Interviewer: Which surface of the target, the nucleoside diphosphate kinase regulator from Myxococcota, does this antibody Fv cover?

Target: MRANEPAITVTDQDLERLLPILDTNDTPAAEQLDWELRRASVVPHGSVDSDLVTMNADVVYEDLETGEHKTVRVVYPKDANAALGHVSVLAPIGSALLGLRVGQTIEWTVPKGTRRLVVREVHAQR

Starting antibody: VH: EVQLVQSGAEVKKPGASVKVSCKASGYTFTDYIISWVRQAPGQRLEWMGYIYPDSGATKYNEKFTGRVTITRDTSASTAYMELSSLRSEDTAVYYCARETDGLSEDFTSYFDYWGQGTLVTVSS VL: DIQMTQSPSSLSASVGDRVTITCRASQDIYRFLNWYQQKPGKAPKLLLYYAKYLYSGVPSRFSGSGSGTDYTLTISSLQPEDFATYFCQQETDGVITFGGGTKVEIK

Here is the predicted structure of the unmutated complex.
Amino acid sequence: MRANEPAITVTDQDLERLLPILDTNDTPAAEQLDWELRRASVVPHGSVDSDLVTMNADVVYEDLETGEHKTVRVVYPKDANAALGHVSVLAPIGSALLGLRVGQTIEWTVPKGTRRLVVREVHAQR
Amino acid sequence: EVQLVQSGAEVKKPGASVKVSCKASGYTFTDYIISWVRQAPGQRLEWMGYIYPDSGATKYNEKFTGRVTITRDTSASTAYMELSSLRSEDTAVYYCARETDGLSEDFTSYFDYWGQGTLVTVSS
Amino acid sequence: DIQMTQSPSSLSASVGDRVTITCRASQDIYRFLNWYQQKPGKAPKLLLYYAKYLYSGVPSRFSGSGSGTDYTLTISSLQPEDFATYFCQQETDGVITFGGGTKVEIK
């Protein structure tokens, strides 16, 4: 669970598509993402910097607790596919990455303690 | 289907050690935490420790400091719990359980699948 | 360690009754609390997680609530198969503790 973090940045297109999905999901991840999106800084879809994690972007992140680098694509729930590294935006990793920029760190408080992730690369889909 | 199958019951004398195995199937072993929990007759559940099977990293309940060792063999999809310097009060059913780490599920952790339990009896 | 105080330690109720079980933590646990059902000779089964969310396949007569230190499990209409012991469980900074349990007996 994130607290006292700066607002994330999302595109108007992503926000418009995500909010209805979140309204129909009653899970901790959906609740947290809904809170993030409703306080997000919104930019026009056509004005997105290349370092912003948007829907369908490929993301390389580092887990600072382990030093491991992982590559995922953040997708809508219907497009999730673990074999391809396509993670639902409603999964904790997908929810954590959306709206971050390269170099940005996010902290999450979970039962096992604080987890810290850093975005290392973003490759937006065109 | 997810299954956790534990080794059979053991009878031990005080001062001995016991090693209980927990073989996992039906899921990717390295994606979930394995936790060890015991229950003495008529008592509450007591957490002993857990292991991240991918890295081998562990955390232990300080009550058991120096007596519990949790390990795993990823090629066999099996976790182990060893308890040394056994005392009569260590008589209990020992469970392994699969646990979520708070990032793979809904930002929280719970025990969704449990082994059948292993009775360890310590008597002189 | 965070202590979990569960009450009552036992109760008897009839089929159809509303049953309420409470857990109190010695400090704030931020809703990182789960509820389990255990029948004699069996491993526990997960009912609820994160204070209020139903685990897959759990009947809707089970519900949970609470925040901070005080948490409640409710069975809205007790069924014969609900005879069991119920435990709360918390995890904070990787340290796990369980409540003492509540034995529910059906008349």
């Amino acid at each position: 669970m994130r607290a006292n973090e700066p607002a994330i940045t999302v595109t108007d297109q992503d926000l418009e598509r995500l909010l209805p999905i979140l309204d129909t999901n009653d899970t901790p991840a959906a609740e947290q993402l809904d809170w993030e999106l409703r306080r997000a800084s919104v930019v026009p879809h056509g004005s997105v910097d290349s370092d912003l994690v948007t829907m369908n972007a490929d993301v390389v992140y580092e887990d600072l607790e382990t030093g491991e680098h992982k590559t995922v694509r953040v997708v809508y729930p219907k497009d999730a596919n673990a074999a391809l590294g396509h993670v639902s935006v409603l999964a904790p990793i997908g929810s954590a990455l959306l709206g971050l920029r390269v170099g940005q760190t996010i902290e999450w408080t979970v039962p096992k303690g604080t987890r810290r992730l850093v975005v290392r690369e973003v490759h937006a889909q065109r | 289907e997810v299954q956790l199958v534990q080794s059979g019951a053991e009878v031990k004398k005080p001062g001995a050690s016991v090693k209980v195995s927990c073989k996992a199937s039906g899921y990717t072993f390295t994606d979930y935490i394995i936790s060890w929990v015991r229950q003495a007759p008529g008592q509450r559940l007591e957490w002993m420790g857990y292991i991240y099977p991918d890295s081998g990293a562990t955390k232990y309940n300080e009550k058991f400091t120096g007596r519990v060792t949790i390990t795993r063999d990823t090629s066999a999809s099996t976790a182990y719990m060893e308890l040394s310097s056994l005392r009569s009060e260590d008589t209990a059913v020992y469970y392994c359980a699969r646990e979520t780490d708070g990032l793979s599920e809904d930002f929280t952790s719970y025990f969704d699948y449990w082994g059948q339990g292993t009775l360890v009896t310590v008597s002189s | 360690d965070i202590q979990m105080t569960q009450s009552p330690s036992s109760l008897s109720a009839s089929v159809g009754d509303r049953v309420t079980i409470t857990c109190r933590a010695s400090q704030d646990i931020y809703r990182f609390l789960n509820w389990y059902q255990q029948k004699p000779g069996k491993a526990p089964k997960l009912l609820l997680y994160y204070a209020k969310y139903l685990y897959s396949g759990v009947p809707s007569r089970f519900s949970g609530s609470g925040s901070g230190t005080d948490y409640t499990l409710t069975i809205s209409s007790l069924q014969p198969e609900d005879f069991a012991t119920y435990f709360c469980q918390q995890e904070t900074d990787g340290v796990i503790t369980f409540g003492g349990g509540t034995k529910v007996e059906i008349k």

Designer: It covers the loop carrying Pro111 and Lys112, a hydrophobic patch around Pro92, Ile93 and Trp108, and a stretch near Pro28. Numbering runs sequentially along each chain; antibody residues are marked heavy or light, and the rest are the target's. All structures and binding effects here are computed, not measured in a laboratory.

Interviewer: With the starting antibody as the reference, what does heavy Tyr50→Gly + heavy Asp101→Glu + heavy Asp106→Tyr + light Thr92→Asn do?

Designer: It is predicted to be damaging, and the variant cannot be placed reliably. In the reference, heavy Tyr50 lies against Lys112 and heavy Asp101 forms a salt bridge with Arg115, while the other two only graze the target. Removing the ring or lengthening the acid could be responsible.

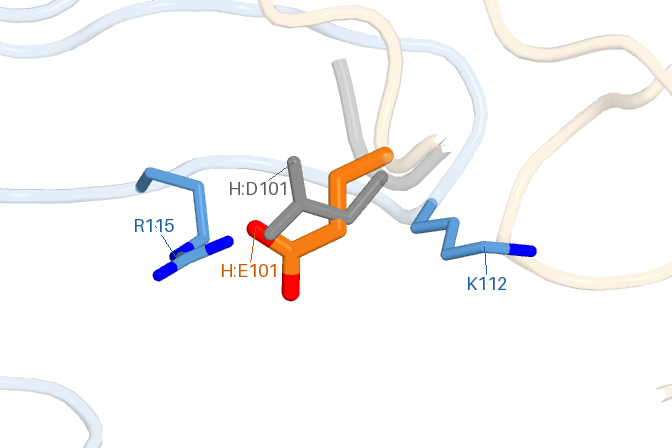
Heavy Asp101→Glu, overlaid on the earlier pose near Lys112 and Arg115, with the old side chain gray, the new one orange and target residues blue. Here and below, any dashes link polar atoms that lie close in one sampled model; a bond that most other predictions lack is treated as absent in the text.

Interviewer: And heavy Ser104→Leu?

Designer: That is predicted to be neutral. Serine brushes Pro92, and leucine only brushes Ala91 and Pro92, so the extra hydrophobic bulk apparently finds little to cover. The reference stays.

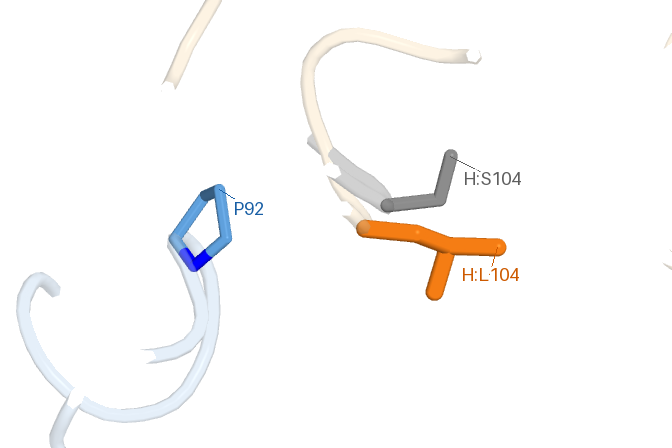
Heavy Ser104→Leu beside Pro92.

Interviewer: What about heavy Leu103→Gly + heavy Asp106→Ala + heavy Phe107→Ile + light Gly94→Pro?

Designer: The modelled interface deteriorates sharply, leaving no dependable pose. Heavy Leu103 and Phe107 cover the patch around Pro92, and both shrink. Light Gly94 makes a backbone hydrogen bond with Pro111, which proline, lacking an amide hydrogen, could disrupt. These possible causes cannot be separated.

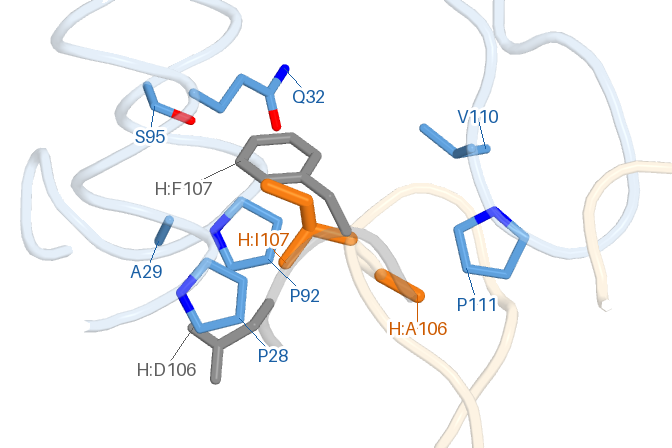
Heavy Phe107→Ile + heavy Asp106→Ala, with target residues including Pro28, Ala29, Pro92 and Ser95.

Interviewer: How does heavy Gly102→Pro fare?

Designer: It is predicted to be tolerated, without gain. Proline rests on Val110 and Pro111, where glycine made only glancing contact, but heavy Glu99 stops packing against Lys112. These effects may cancel, and glycine stays.

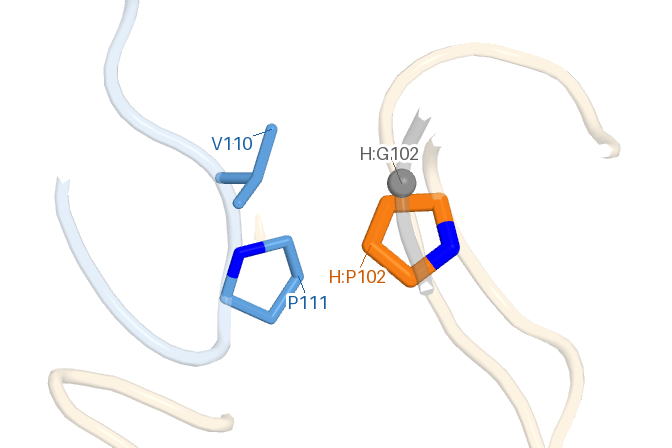
Heavy Gly102→Pro beside Val110 and Pro111.

Interviewer: And light Glu91→Gly?

Designer: The predicted effect is strongly negative, with no trustworthy pose. The glutamate lies against Pro111 and Lys112 and pairs with the lysine's positive charge. Glycine offers neither packing nor charge, suggesting that this side chain is an anchor.

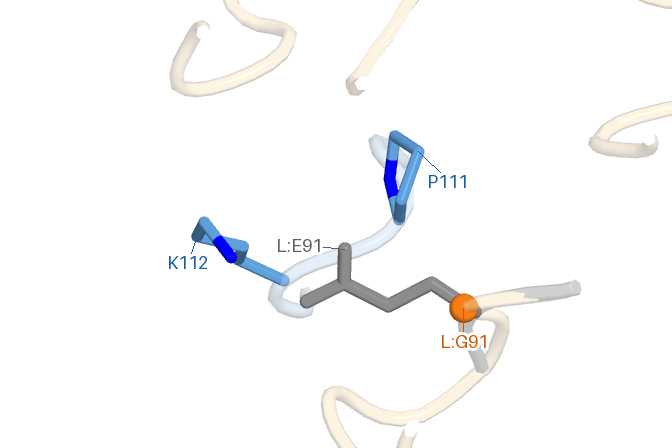
Light Glu91→Gly, overlaid on the earlier pose beside Pro111 and Lys112.

Interviewer: What happens with heavy Asp54→Glu + heavy Leu103→Ile + light Phe32→Thr + light Asp93→Asn?

Designer: The modelled interface improves, and this variant becomes the reference. Heavy Glu54 still sits near the like-charged Glu68, but now packs and hydrogen-bonds along Glu68 and His69, while heavy Ser55 gains hydrogen bonds to Glu68. Heavy Ile103 keeps Arg115 and exchanges Pro92 and Ile93 for Val110 and Leu117.

Light Thr32 gives up most of phenylalanine's contact, and light Asn93 preserves the backbone bond to Pro111. A closer fit along the Glu68 strand may explain the gain, though no substitution can be credited alone.

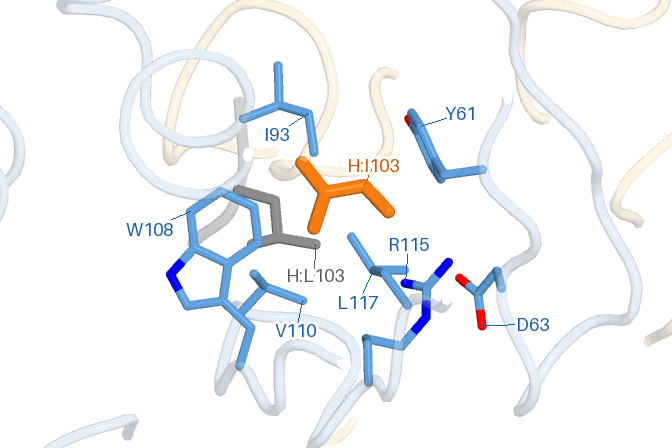
Heavy Leu103→Ile, with target residues including Ile93, Val110, Arg115 and Leu117.

Interviewer: What does heavy Glu105→Ser do?

Designer: It is predicted to be beneficial, so it carries forward. Glutamate skims a largely nonpolar area including Val87, Ala91 and Ile93. Serine makes no consistent contact, but heavy Asp106 now settles on Pro92. Removing a charge with no partner plausibly lets the loop sit better.

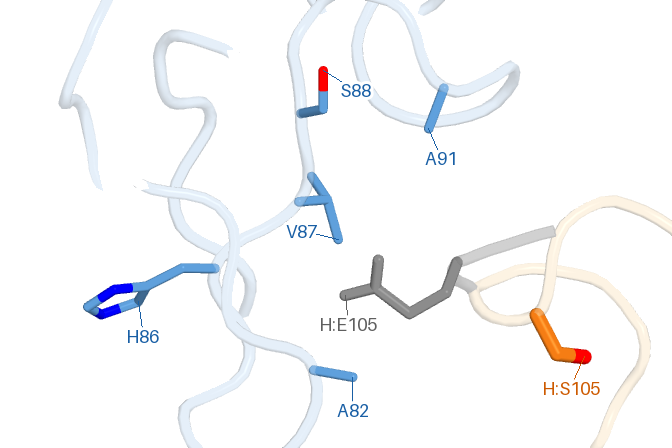
Heavy Glu105→Ser near Ala82, Val87, Ser88 and Ala91.

Interviewer: And heavy Ile33→Asp + heavy Gly56→Tyr + heavy Ser109→Trp + light Asn93→Ser?

Designer: That is predicted to be highly deleterious. Heavy Asp33 replaces packing on Lys112 with a salt bridge, and heavy Trp109 spreads from Pro111 onto Val110 and Lys112. Heavy Tyr56 finds no stable partner, while light Ser93 retains the backbone bond.

Elsewhere, heavy Glu99, Ile103 and Asp106 lose their packing on Lys112, Leu117 and Pro92, respectively. The new contacts may come at the expense of the overall fit, and the reference stands.

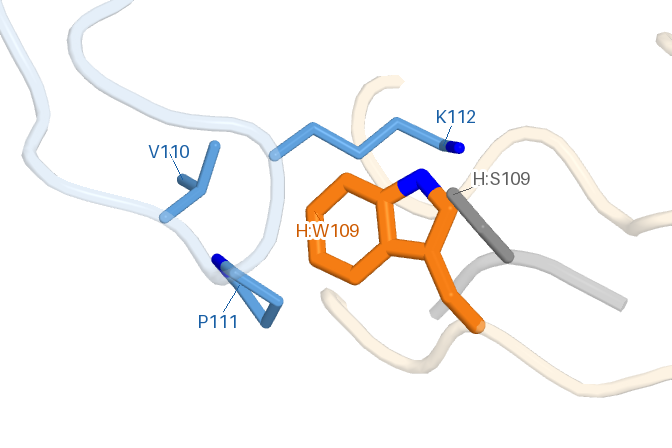
Heavy Ser109→Trp beside Val110, Pro111 and Lys112.

Interviewer: What about heavy Asp101→Gly?

Designer: It is predicted to be very harmful, and the pose becomes uncertain. In the current reference, this aspartate forms a salt bridge with Lys70. Glycine removes the charge and may also loosen the loop.

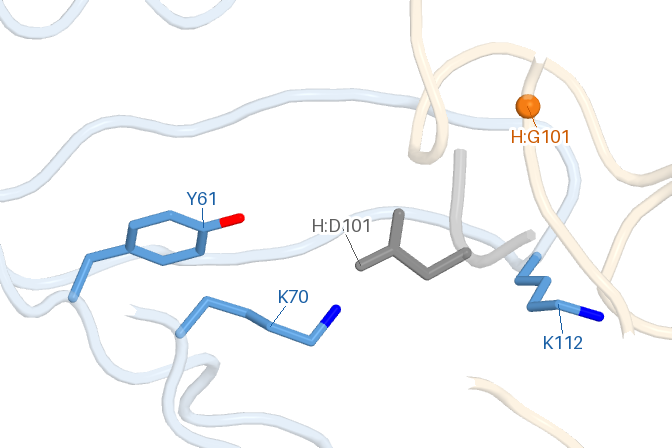
Heavy Asp101→Gly, overlaid on the earlier pose near Tyr61, Lys70 and Lys112.

Interviewer: How does light Thr32→Val compare?

Designer: It is predicted to be harmless but brings no advantage. Replacing the hydroxyl with a methyl turns a faint touch on Pro111 into packing, which apparently adds little. Threonine stays.

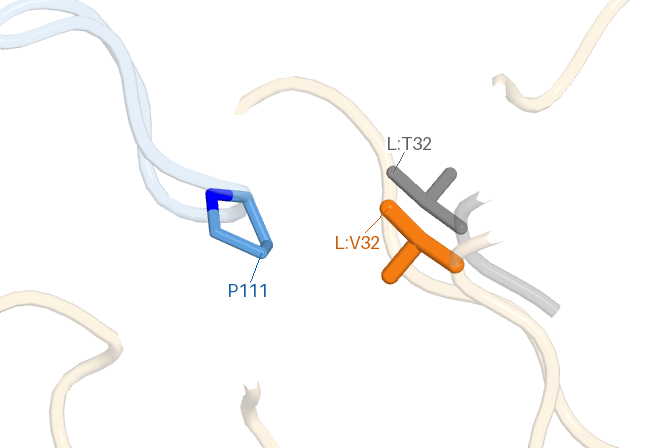
Light Thr32→Val beside Pro111.

Interviewer: And heavy Ser104→Leu on the current reference?

Designer: Here the predicted effect is positive, making this the new reference. Serine only skims Tyr61, Lys70 and Ile93, whereas leucine nestles against the hydrophobic Val72 and Ile93. The intervening substitutions seem to have brought this position within reach of a surface that suits it.

Nearby, heavy Thr30 replaces heavy Asp31 in a backbone hydrogen bond to Lys70. Heavy Asp101 loses its Lys70 salt bridge and is now paired with Arg115, close to the like-charged Asp63.

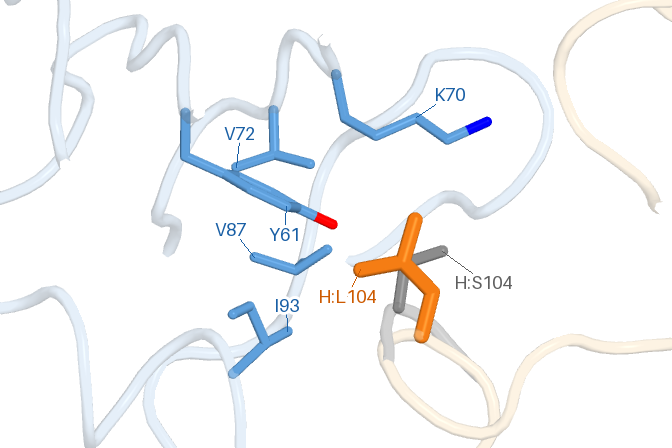
Heavy Ser104→Leu among Tyr61, Lys70, Val72, Val87 and Ile93.

Interviewer: What does heavy Ser55→Lys + heavy Asp101→Trp + heavy Ser109→Ile + light Asn93→Trp do?

Designer: The modelled interface deteriorates severely, and no reliable pose emerges. Heavy Ser55 fits against Thr66, Gly67 and Glu68, heavy Asp101 pairs with Arg115, and heavy Ser109 and light Asn93 meet Pro111. Every replacement is bulkier, so crowding or the lost salt bridge could explain it.

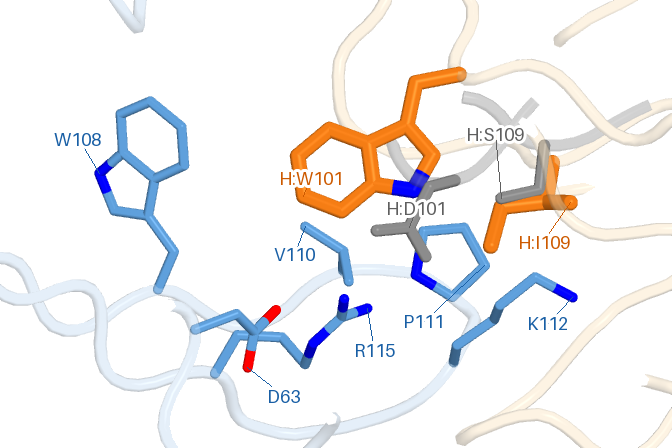
Heavy Asp101→Trp + heavy Ser109→Ile, overlaid on the earlier pose, with target residues including Asp63, Pro111 and Arg115.

Interviewer: And heavy Asp101→Ser + heavy Gly102→Thr + heavy Ile103→Met + light Gly94→Thr?

Designer: It is predicted to be very damaging, with the placement in doubt. The acid facing Arg115 disappears, and flexible methionine replaces the branched heavy Ile103 lying on Tyr61, Trp108, Arg115 and Leu117. Both glycines also gain side chains, possibly straining their loops. No single cause is isolated.

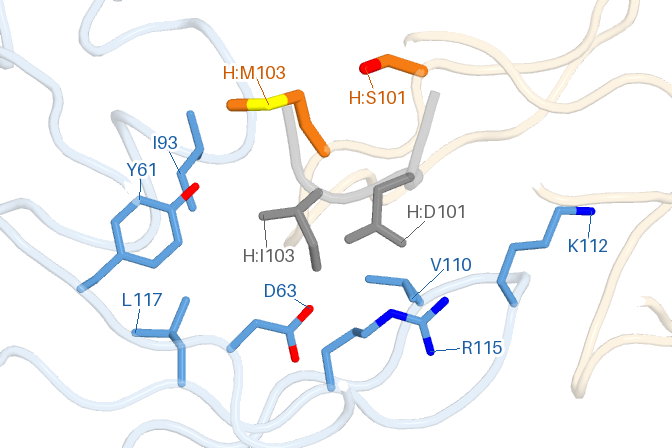
Heavy Ile103→Met + heavy Asp101→Ser, with target residues including Tyr61, Asp63, Arg115 and Leu117.

Interviewer: What about heavy Tyr52→Leu?

Designer: A large negative effect is predicted. Tyrosine rests against Thr66, Glu68 and Arg115 and hydrogen-bonds to the arginine. Leucine holds no lasting contact, and heavy Ser55 loses several of its contacts from Thr66 to Glu68. The ring and its hydroxyl probably brace this whole edge, so tyrosine stays.

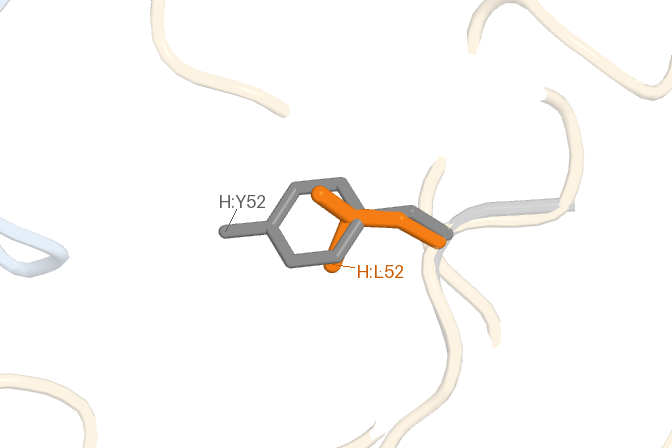
Heavy Tyr52→Leu, with the old antibody overlaid on the new pose and no target residue near enough to draw.

Interviewer: Which design comes out best overall?

Designer: The one carrying heavy Asp54→Glu + heavy Leu103→Ile + heavy Ser104→Leu + heavy Glu105→Ser + light Phe32→Thr + light Asp93→Asn. It is predicted to be far better than the start, with a confidently modelled interface.

Its sequence: VH: EVQLVQSGAEVKKPGASVKVSCKASGYTFTDYIISWVRQAPGQRLEWMGYIYPESGATKYNEKFTGRVTITRDTSASTAYMELSSLRSEDTAVYYCARETDGILSDFTSYFDYWGQGTLVTVSS VL: DIQMTQSPSSLSASVGDRVTITCRASQDIYRTLNWYQQKPGKAPKLLLYYAKYLYSGVPSRFSGSGSGTDYTLTISSLQPEDFATYFCQQETNGVITFGGGTKVEIK

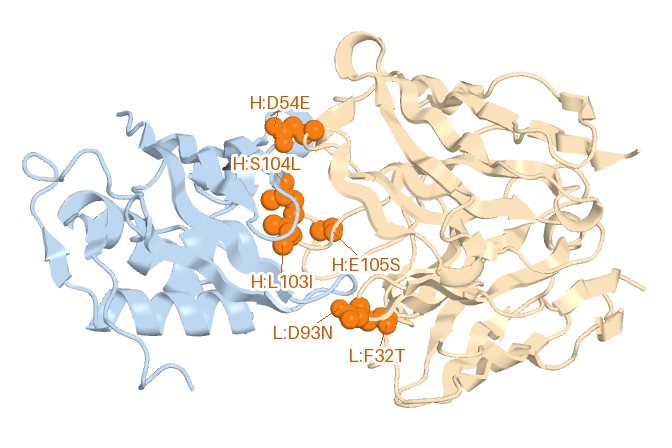
The whole final complex, with the target pale blue, the antibody pale orange and the substituted side chains as orange spheres.

Interviewer: So what does this target want from a binder?

Designer: The predictions favor acids facing its basic residues: light Glu91 and heavy Glu99 at Lys112, and heavy Asp101 at Arg115 or Lys70. They favor aromatic heavy Tyr52 beside Arg115, and hydrophobic heavy Ile103, Leu104 and Phe107 across the patch formed by Tyr61, Val72, Pro92, Ile93, Trp108 and Leu117. Heavy Glu54 and Ser55 supply hydrogen bonds along the Glu68 strand, heavy Ile33 and Tyr50 pack against Lys112, and light Asn93 and Gly94 hold Pro111 through their backbones.

They disfavor stripping light Glu91 or heavy Asp101, replacing heavy Tyr52 with leucine, and keeping glutamate at heavy 105, where a small, uncharged side chain does better. Extra bulk at heavy 55 or 109 and replacement of light Gly94 also look risky, although those changes appear only in combinations.